# Engineering an antibody Fv against an ArsR-type helix-turn-helix protein

The target was an HTH ArsR-type domain-containing protein from Companilactobacillus, and the sequence used may represent one domain of it.

Target sequence: MTIEQTVKVHRALGDITRFKIVLHLQNGRSLCPSDLSHELNEIPASTLSHHLKVLIDCGLLIREKSGTYIDYSLNFKIAEKFLTKIEIGD

The binder was an antibody Fv, with residues numbered sequentially along each chain.

Starting design: VH: QVQLVQSGAEVRKPGASTKVSCKASGYTFTYYIIHWVRQAPGQGLEWMGIITPFPAVTTYAQKLQGRVTMTRDTSTSTVYMELSSLRSEDTAVYYCARYEYDYDTGYWKLDYWGQGTLVTVSS VL: QSVLTQPSSVSGTPGQRVTISCSGSSSNIRRYTVNWYQQLPGTAPKLLIYGDDYRPSGVPDRFSGSKSGTSASLAISGLQSEDEADYYCAARDRRLNATVFGGGTKLTVL

The two are predicted to dock like this:
Amino acid sequence: MTIEQTVKVHRALGDITRFKIVLHLQNGRSLCPSDLSHELNEIPASTLSHHLKVLIDCGLLIREKSGTYIDYSLNFKIAEKFLTKIEIGD
Amino acid sequence: QVQLVQSGAEVRKPGASTKVSCKASGYTFTYYIIHWVRQAPGQGLEWMGIITPFPAVTTYAQKLQGRVTMTRDTSTSTVYMELSSLRSEDTAVYYCARYEYDYDTGYWKLDYWGQGTLVTVSS
Amino acid sequence: QSVLTQPSSVSGTPGQRVTISCSGSSSNIRRYTVNWYQQLPGTAPKLLIYGDDYRPSGVPDRFSGSKSGTSASLAISGLQSEDEADYYCAARDRRLNATVFGGGTKLTVL
């Protein structure tokens, strides 16, 4: 990973909503935006779309299209390097 | 070369436990989800569950909940599937398989499978 | 009973085209992509199709996948004797939070 990508990941995880999105996906499931909105107490679609774009751009999430659905999953190649540092208090 | 090499065949009595190992090589172990799938003789494939690489989080098929435990050891690049309270219907070949995202197509796939481990449950 | 329904057997002669159907529901095949596996006797399953219609490297283009609604189909053109195997469809299922398989189809090449 480059220094630039590493900084993008840290910035992405510095937001409570984006961190919660990552936690909902760490069990390896794939969730569409409506499922994620439900898990996040029905946050607005435009707000969620912005957060998902940030997580995709830094590489923490990957997506799979199936018909009209887009399913988001955690990218363990990236997340493995960052979640251990963030989970020190468990 | 990506390889998943499983432990050898086992014979167990009803009520015992079995623990099947799946050793990964040729790739970065902590990057990929592992699925477990079994196949009774002359029968079809049955999904058992997954284990994520880090943190290790498991999801099991509902019918197996309470009897199956999946674990991993990153220092040996090995995943384990343990099935307890064995019954004759647990006689099967047990497979591990790697779950990979294809960045060119944008789709997930189970691209590499272990050779399978026959577990026979007989009295 | 398997969640996805396949015919138990299909047969054809060399050079023919055969199809294997896979019937599911709105919680699996309509919602998620379909994968197909080939299983030769005594071997592990081999990925044949993923993402409904993609072939991994090394799979001949005479194998093709398609999906419409809650049903998927595997087509094998130019049938060869080495195609004699069991074939399984698979998809995620939203209701079960699981991967589900078809019961398998034995293809016989006459």
């Amino acid at each position: 990973m480059t220094i630039e990508q590493t900084v993008k990941v840290h910035r992405a995880l510095g937001d409570i909503t984006r961190f919660k999105i990552v936690l909902h996906l760490q069990n390896g499931r794939s969730l569409c935006p409506s499922d994620l909105s439900h898990e996040l107490n029905e946050i607005p679609a435009s707000t969620l779309s912005h957060h998902l774009k940030v997580l995709i751009d830094c590489g923490l999430l990957i997506r799979e299209k199936s018909g009209t659905y887009i399913d988001y999953s955690l990218n363990f190649k990236i997340a493995e390097k960052f979640l251990t540092k963030i989970e020190i208090g468990d | 070369q990506v390889q998943l090499v499983q432990s050898g065949a086992e014979v167990r009595k009803p009520g015992a436990s079995t623990k099947v190992s799946c050793k990964a090589s040729g790739y970065t172990f902590t990057y990929y989800i592992i699925h477990w799938v079994r196949q009774a003789p002359g029968q079809g494939l049955e999904w058992m569950g997954i284990i994520t690489p880090f943190p290790a989080v498991t999801t099991y098929a509902q019918k197996l909940q309470g009897r199956v435990t999946m674990t991993r050891d990153t220092s040996t690049s090995t995943v384990y599937m343990e099935l307890s309270s064995l019954r004759s219907e647990d006689t099967a070949v047990y497979y591990c398989a790697r779950y990979e995202y294809d960045y060119d197509t944008g789709y997930w796939k189970l691209d590499y499978w272990g050779q399978g481990t026959l577990v026979t449950v007989s009295s | 009973q398997s969640v996805l329904t396949q015919p138990s057997s299909v047969s054809g002669t060399p050079g023919q085209r055969v199809t294997i159907s896979c019937s599911g529901s709105s919680s699996n095949i309509r919602r998620y992509t379909v994968n197909w596996y080939q299983q030769l006797p005594g071997t592990a399953p081999k990925l044949l199709i993923y993402g409904d219609d993609y072939r991994p490297s090394g799979v001949p283009d005479r194998f093709s996948g398609s999906k419409s609604g809650t049903s998927a189909s595997l087509a094998i053109s130019g049938l060869q004797s080495e195609d004699e195997a069991d074939y399984y469809c698979a998809a995620r299922d939203r209701r079960l939070n699981a991967t589900v398989f078809g019961g398998g189809t034995k293809l016989t090449v006459l």

The site on the target spanned a strand region including I62, R63, E64, Y69 and D71, a helical patch bearing F76, K77 and E80, and a loop containing N27 and G28. In the starting design, heavy-chain CDR-H3 lay along the strands, while CDR-H1 and CDR-H2 covered the helical patch and the loop. Light-chain R31 and R94 formed salt bridges with target D71 and D35, respectively.

All structures and outcomes described here were computed, and none came from an experiment. Each round made one swap in the best design so far.

## Round 1: Heavy-chain G106I

Introduced into the starting design, heavy-chain G106I produced a large loss in predicted binding. Like the glycine, the isoleucine only grazed target R63, E64 and K65. Its CDR-H3 neighbors fared worse: heavy-chain Y107 lost its contacts with target E64 and K65, and W108 left target I62. New polar contacts elsewhere did not compensate. A stiff, β-branched residue may have distorted this loop, and the glycine was kept.

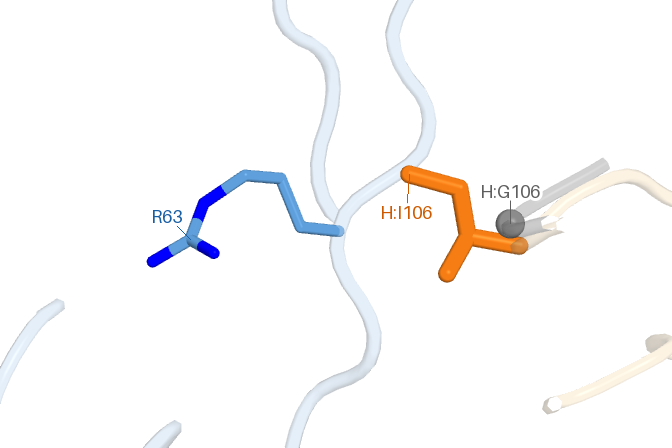
Heavy-chain G106I near target R63, with the old side chain in gray, the new one in orange and target residues in blue. Each close-up shows one of several predicted models, with close polar atoms joined by dashes; the discussion ignores those that don't recur across predictions.

## Round 2: Heavy-chain Y31Q

The binder carrying heavy-chain Y31Q roughly matched the best design so far in predicted binding. In CDR-H1, the tyrosine had rested against target K77, and the glutamine reached both K77 and E80. Heavy-chain E100 gained a salt bridge to K77, while F54 lost touch with E80. An aromatic ring seemed dispensable here, but with no clear gain, the swap was not adopted.

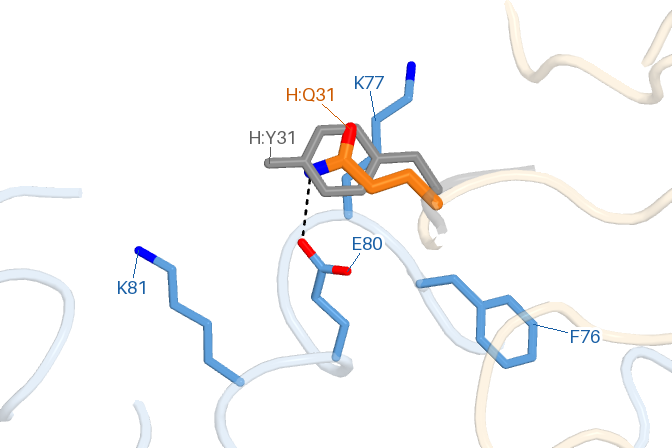
Heavy-chain Y31Q beside target F76, K77, E80 and K81.

## Round 3: Heavy-chain T52S

With heavy-chain T52S, predicted binding went down sharply. The CDR-H2 threonine had nestled against target N27 and F76. Serine kept F76 and hydrogen-bonded to the backbone of target Q26, but gave up N27, and CDR-H3 loosened its hold on target I62, R63 and K65. Serine lacks only threonine's methyl group, so that small piece of packing probably helped seat the binder. The swap was discarded.

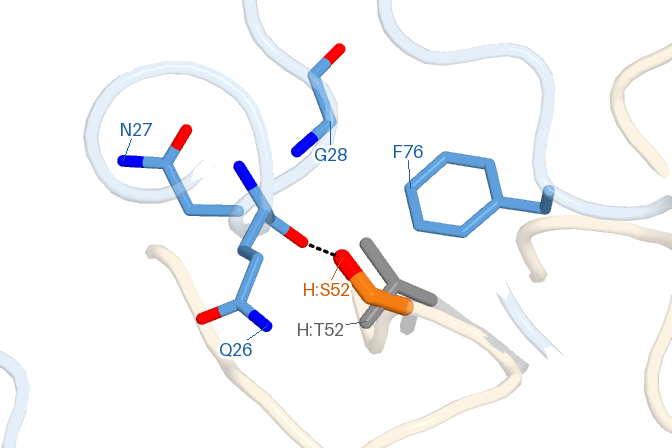
Heavy-chain T52S among target Q26, N27, G28 and F76.

## Round 4: Heavy-chain F54R

Placed in the best design so far, heavy-chain F54R caused a large drop in predicted binding. The CDR-H2 phenylalanine had lain against target E80, and arginine preserved that contact while adding a salt bridge. However, CDR-H3 lost packing, including heavy-chain Y101 against target R63 and W108 against I62. Exposed salt bridges often contribute little because water competes for both charges, and this one apparently could not offset the rearrangement. Phenylalanine stayed.

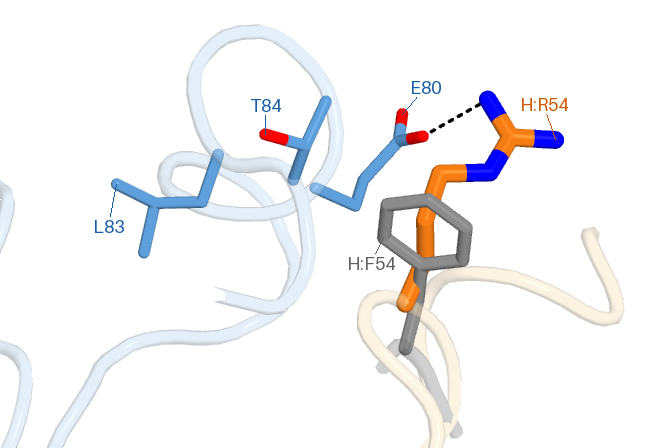
Heavy-chain F54R near target E80, L83 and T84.

## Round 5: Heavy-chain T52N

The variant bearing heavy-chain T52N was predicted to bind far less well than the best design so far. It could not be placed reliably on the target, so its contacts were unknown. Since both the smaller serine and the larger, more polar asparagine did badly, the space beside target N27 and F76 seemed to suit threonine's particular shape. Threonine was retained.

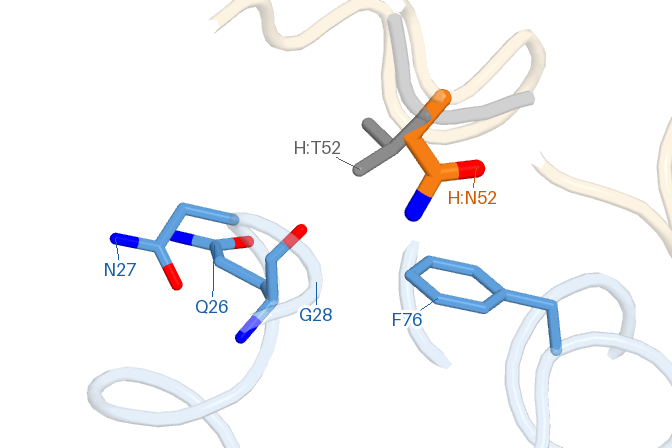
Heavy-chain T52N laid onto the earlier design's pose, with target Q26, N27, G28 and F76.

## Round 6: Heavy-chain I50V

After heavy-chain I50V, predicted binding went down. The CDR-H2 isoleucine had only brushed target N27, and the shorter valine made no consistent contact with the target. Heavy-chain T52 gained a hydrogen bond to the target Q26 backbone, while Y107 lost its bond to the K65 backbone. The isoleucine may have supported the surrounding loops, and it was kept.

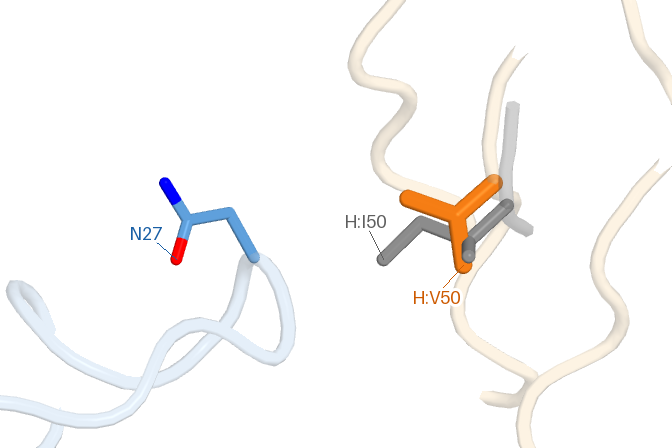
Heavy-chain I50V near target N27.

## Round 7: Heavy-chain Y107H

Introduced into the best design so far, heavy-chain Y107H produced a gain in predicted binding. The CDR-H3 tyrosine had leaned on target E64 and hydrogen-bonded to the K65 backbone. Histidine kept the packing and hydrogen-bonded to E64 instead. Light-chain T33 also gained a hydrogen bond to E64, although light-chain R31 lost its backbone bond to target S66. A compact ring able to donate a hydrogen bond probably suited the glutamate better. This variant became the best design so far.

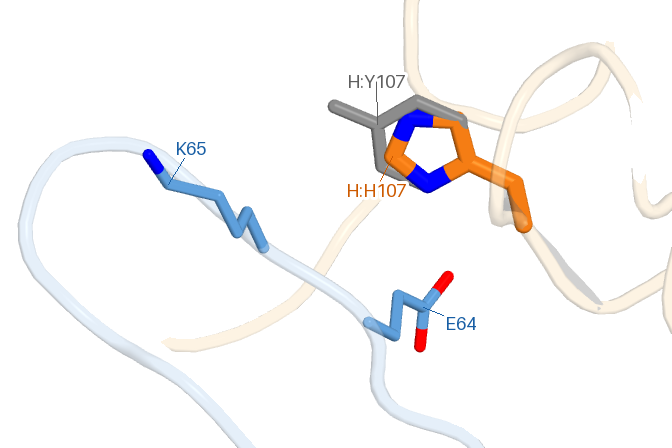
Heavy-chain Y107H beside target E64 and K65.

## Round 8: Heavy-chain G106R

The binder with heavy-chain G106R was about level with the best design so far in predicted binding. Where glycine had made only glancing contact, arginine brought a positive charge close to target R63. Heavy-chain Y103 shifted its packing from target I62 to K77. Position 106 could therefore accept a large side chain, at least alongside H107, perhaps because arginine is flexible and lacks isoleucine's β-branch. The swap was not carried forward.

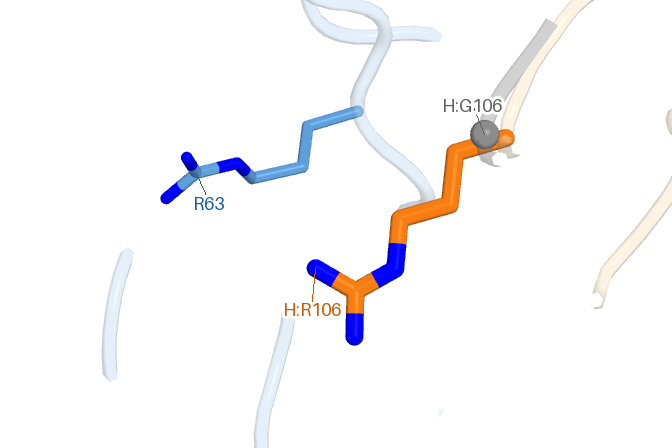
Heavy-chain G106R near target R63.

## Round 9: Light-chain R31W

With light-chain R31W, predicted binding fell. The CDR-L1 arginine had lain against target Y69 and formed a salt bridge with D71. Tryptophan contacted Y69 and C32 but could not pair with the aspartate. Light-chain Y32 gained contacts with target S30 and D71, while CDR-H3 lost some packing against I62 and R63. The charge pair appeared to be worth more than the added hydrophobic surface, so arginine remained.

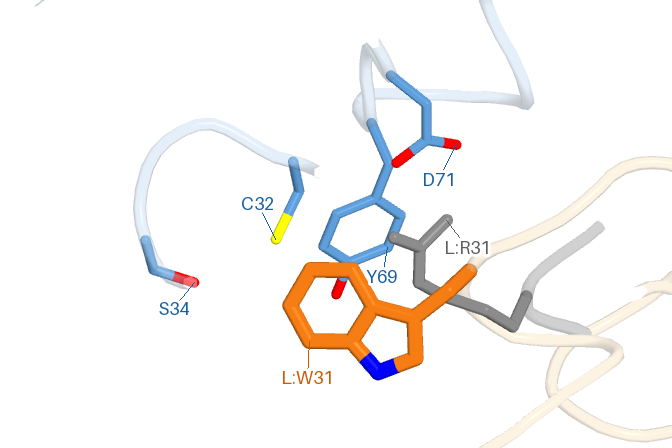
Light-chain R31W among target C32, S34, Y69 and D71.

## Round 10: Heavy-chain Y103F

Made in the best design so far, heavy-chain Y103F produced no net change in predicted binding. Removing the hydroxyl from this CDR-H3 residue eliminated its hydrogen bond to target N75, while the ring still rested on target I62. That bond evidently added little, as is common when water can take its place. Tyrosine was left in position.

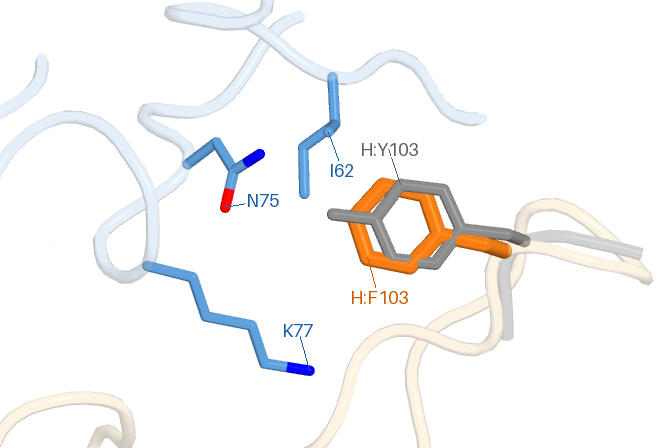
Heavy-chain Y103F near target I62, N75 and K77.

## Round 11: Heavy-chain Y101S

The variant carrying heavy-chain Y101S performed about as well as the best design so far in predicted binding. The CDR-H3 tyrosine had covered target I62 and R63 and hydrogen-bonded to the R63 backbone, whereas serine merely skimmed I62. Other CDR-H3 contacts also disappeared, but light-chain R31 and R92 reached target C32 and S30, and heavy-chain Y31 reached E80. These gains may have balanced the losses. The swap was not adopted.

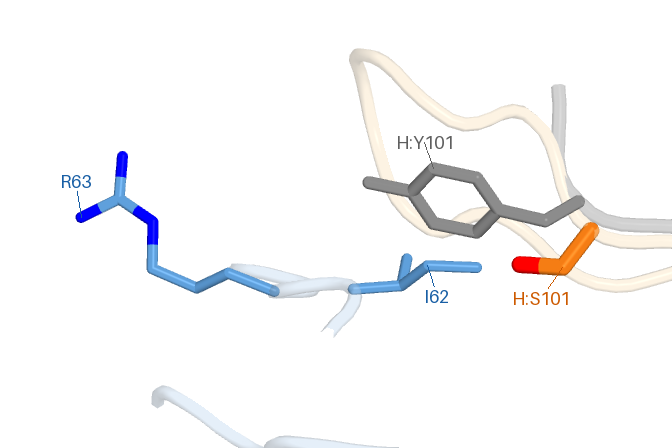
Heavy-chain Y101S beside target I62 and R63.

## Round 12: Light-chain T33D

After light-chain T33D, predicted binding dropped steeply. The CDR-L1 threonine had hydrogen-bonded to target E64. Aspartate formed hydrogen bonds with target S66 but set a negative charge next to E64. Heavy-chain H107 also lost its hydrogen bond to that glutamate, and CDR-H3 packing against target I62 and R63 thinned. Repulsion between the carboxylates was the likely cause, and threonine was kept.

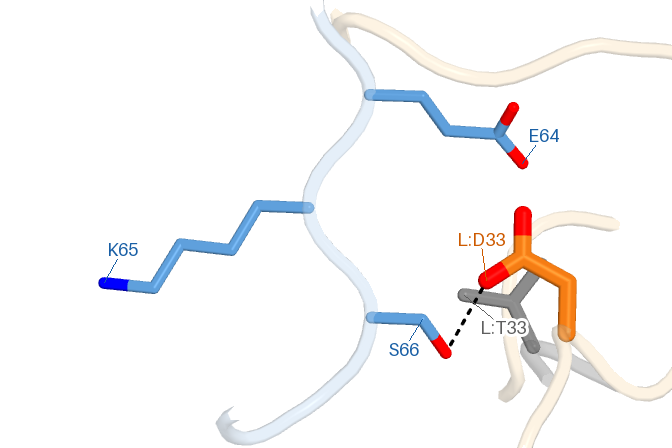
Light-chain T33D near target E64, K65 and S66.

## Round 13: Heavy-chain Y32R

Introduced into the best design so far, heavy-chain Y32R produced a loss in predicted binding. The CDR-H1 tyrosine had rested against target K77, but arginine found no lasting contact with the target. Heavy-chain Y31 gained contact with target E80, and Y101 lost its packing against R63. An aromatic ring can lie comfortably along a lysine, whereas a second positive charge was probably repelled. The swap was discarded.

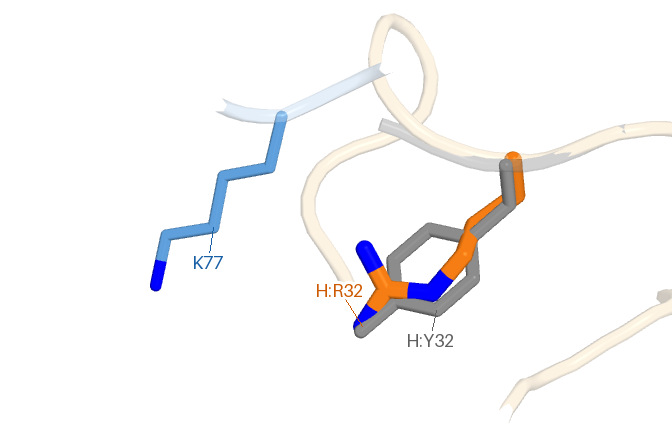
Heavy-chain Y32R near target K77.

## Round 14: Heavy-chain Y101F

The binder bearing heavy-chain Y101F roughly equaled the best design so far in predicted binding. Phenylalanine stayed against target I62 but lost tyrosine's packing and hydrogen bond with R63. Heavy-chain H107 no longer packed against target E64, and light-chain T33 lost its bond to that residue, while heavy-chain I50 reached target G28. Together with the serine variant, this suggested that neither the hydroxyl nor the ring was essential at position 101. Tyrosine nevertheless stayed.

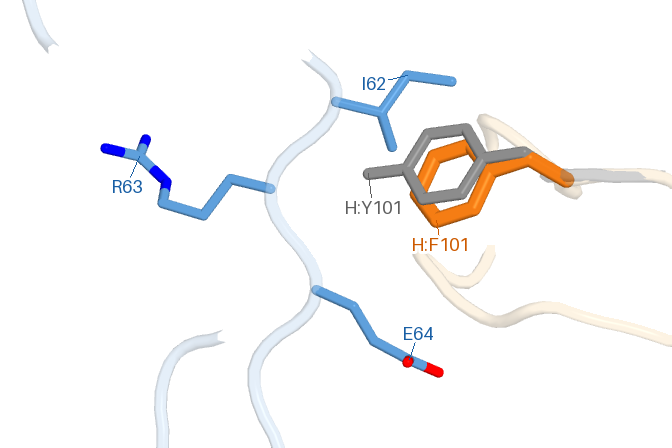
Heavy-chain Y101F beside target I62, R63 and E64.

## Round 15: Heavy-chain V57I

With heavy-chain V57I, predicted binding went up. The CDR-H2 valine had contacted target N27 alone, and the longer isoleucine reached both Q26 and N27. Heavy-chain I33 also regained contact with target G28. The extra carbon probably filled space at the edge of the interface while preserving valine's branched, nonpolar character. The swap was carried forward.

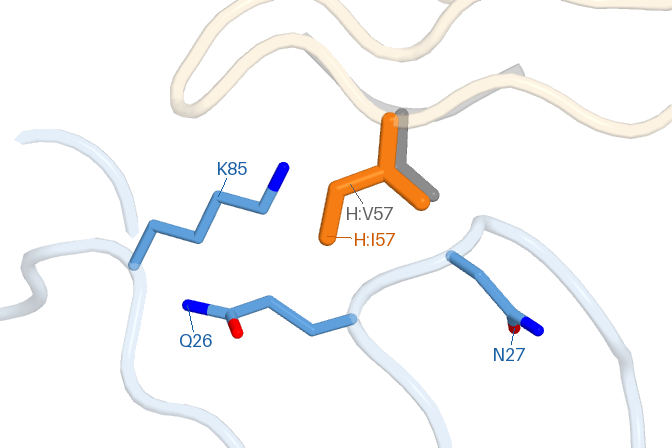
Heavy-chain V57I near target Q26, N27 and K85.

## What the target favored

The best design overall combined heavy-chain Y107H and V57I, and it was predicted to bind better than the starting design, with a confidently modeled interface.

Final design: VH: QVQLVQSGAEVRKPGASTKVSCKASGYTFTYYIIHWVRQAPGQGLEWMGIITPFPAITTYAQKLQGRVTMTRDTSTSTVYMELSSLRSEDTAVYYCARYEYDYDTGHWKLDYWGQGTLVTVSS VL: QSVLTQPSSVSGTPGQRVTISCSGSSSNIRRYTVNWYQQLPGTAPKLLIYGDDYRPSGVPDRFSGSKSGTSASLAISGLQSEDEADYYCAARDRRLNATVFGGGTKLTVL

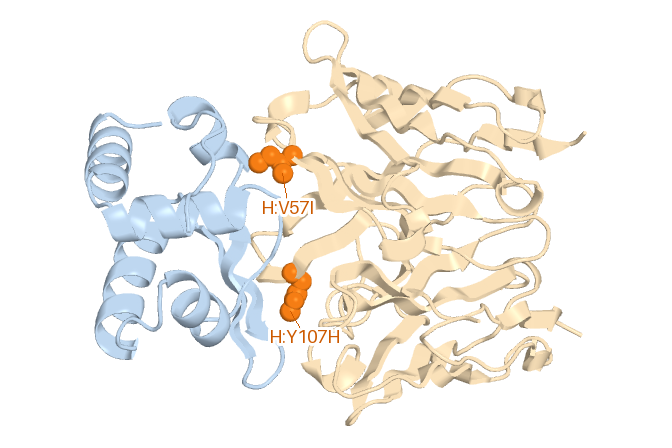
The whole final complex, with the target in pale blue, the binder in pale orange and the side chains that differ from the start as orange spheres.

Around target Q26, N27, G28 and F76, the predictions favored closely fitted, β-branched heavy-chain side chains: threonine at 52 and isoleucine at 50 and 57. At target E64, they favored hydrogen-bond donors, namely heavy-chain H107 and light-chain T33. Heavy-chain W108 lay across the same strand region, although it was never varied. Target K77 was better served by tyrosine than arginine at heavy-chain 32, and target D71 by arginine than tryptophan at light-chain 31. Heavy-chain positions 31, 101 and 103 tolerated the swaps tried, despite their visible contacts.

The predictions disfavored an acid beside target E64, a positive charge beside K77, isoleucine at heavy-chain 106, arginine in place of heavy-chain F54, and trimming heavy-chain 50 or 52. Several costly swaps gained a hydrogen bond or salt bridge while CDR-H3 lost packing. Overall, the models favored modest changes that improved local fit and kept that loop seated on the target's strands.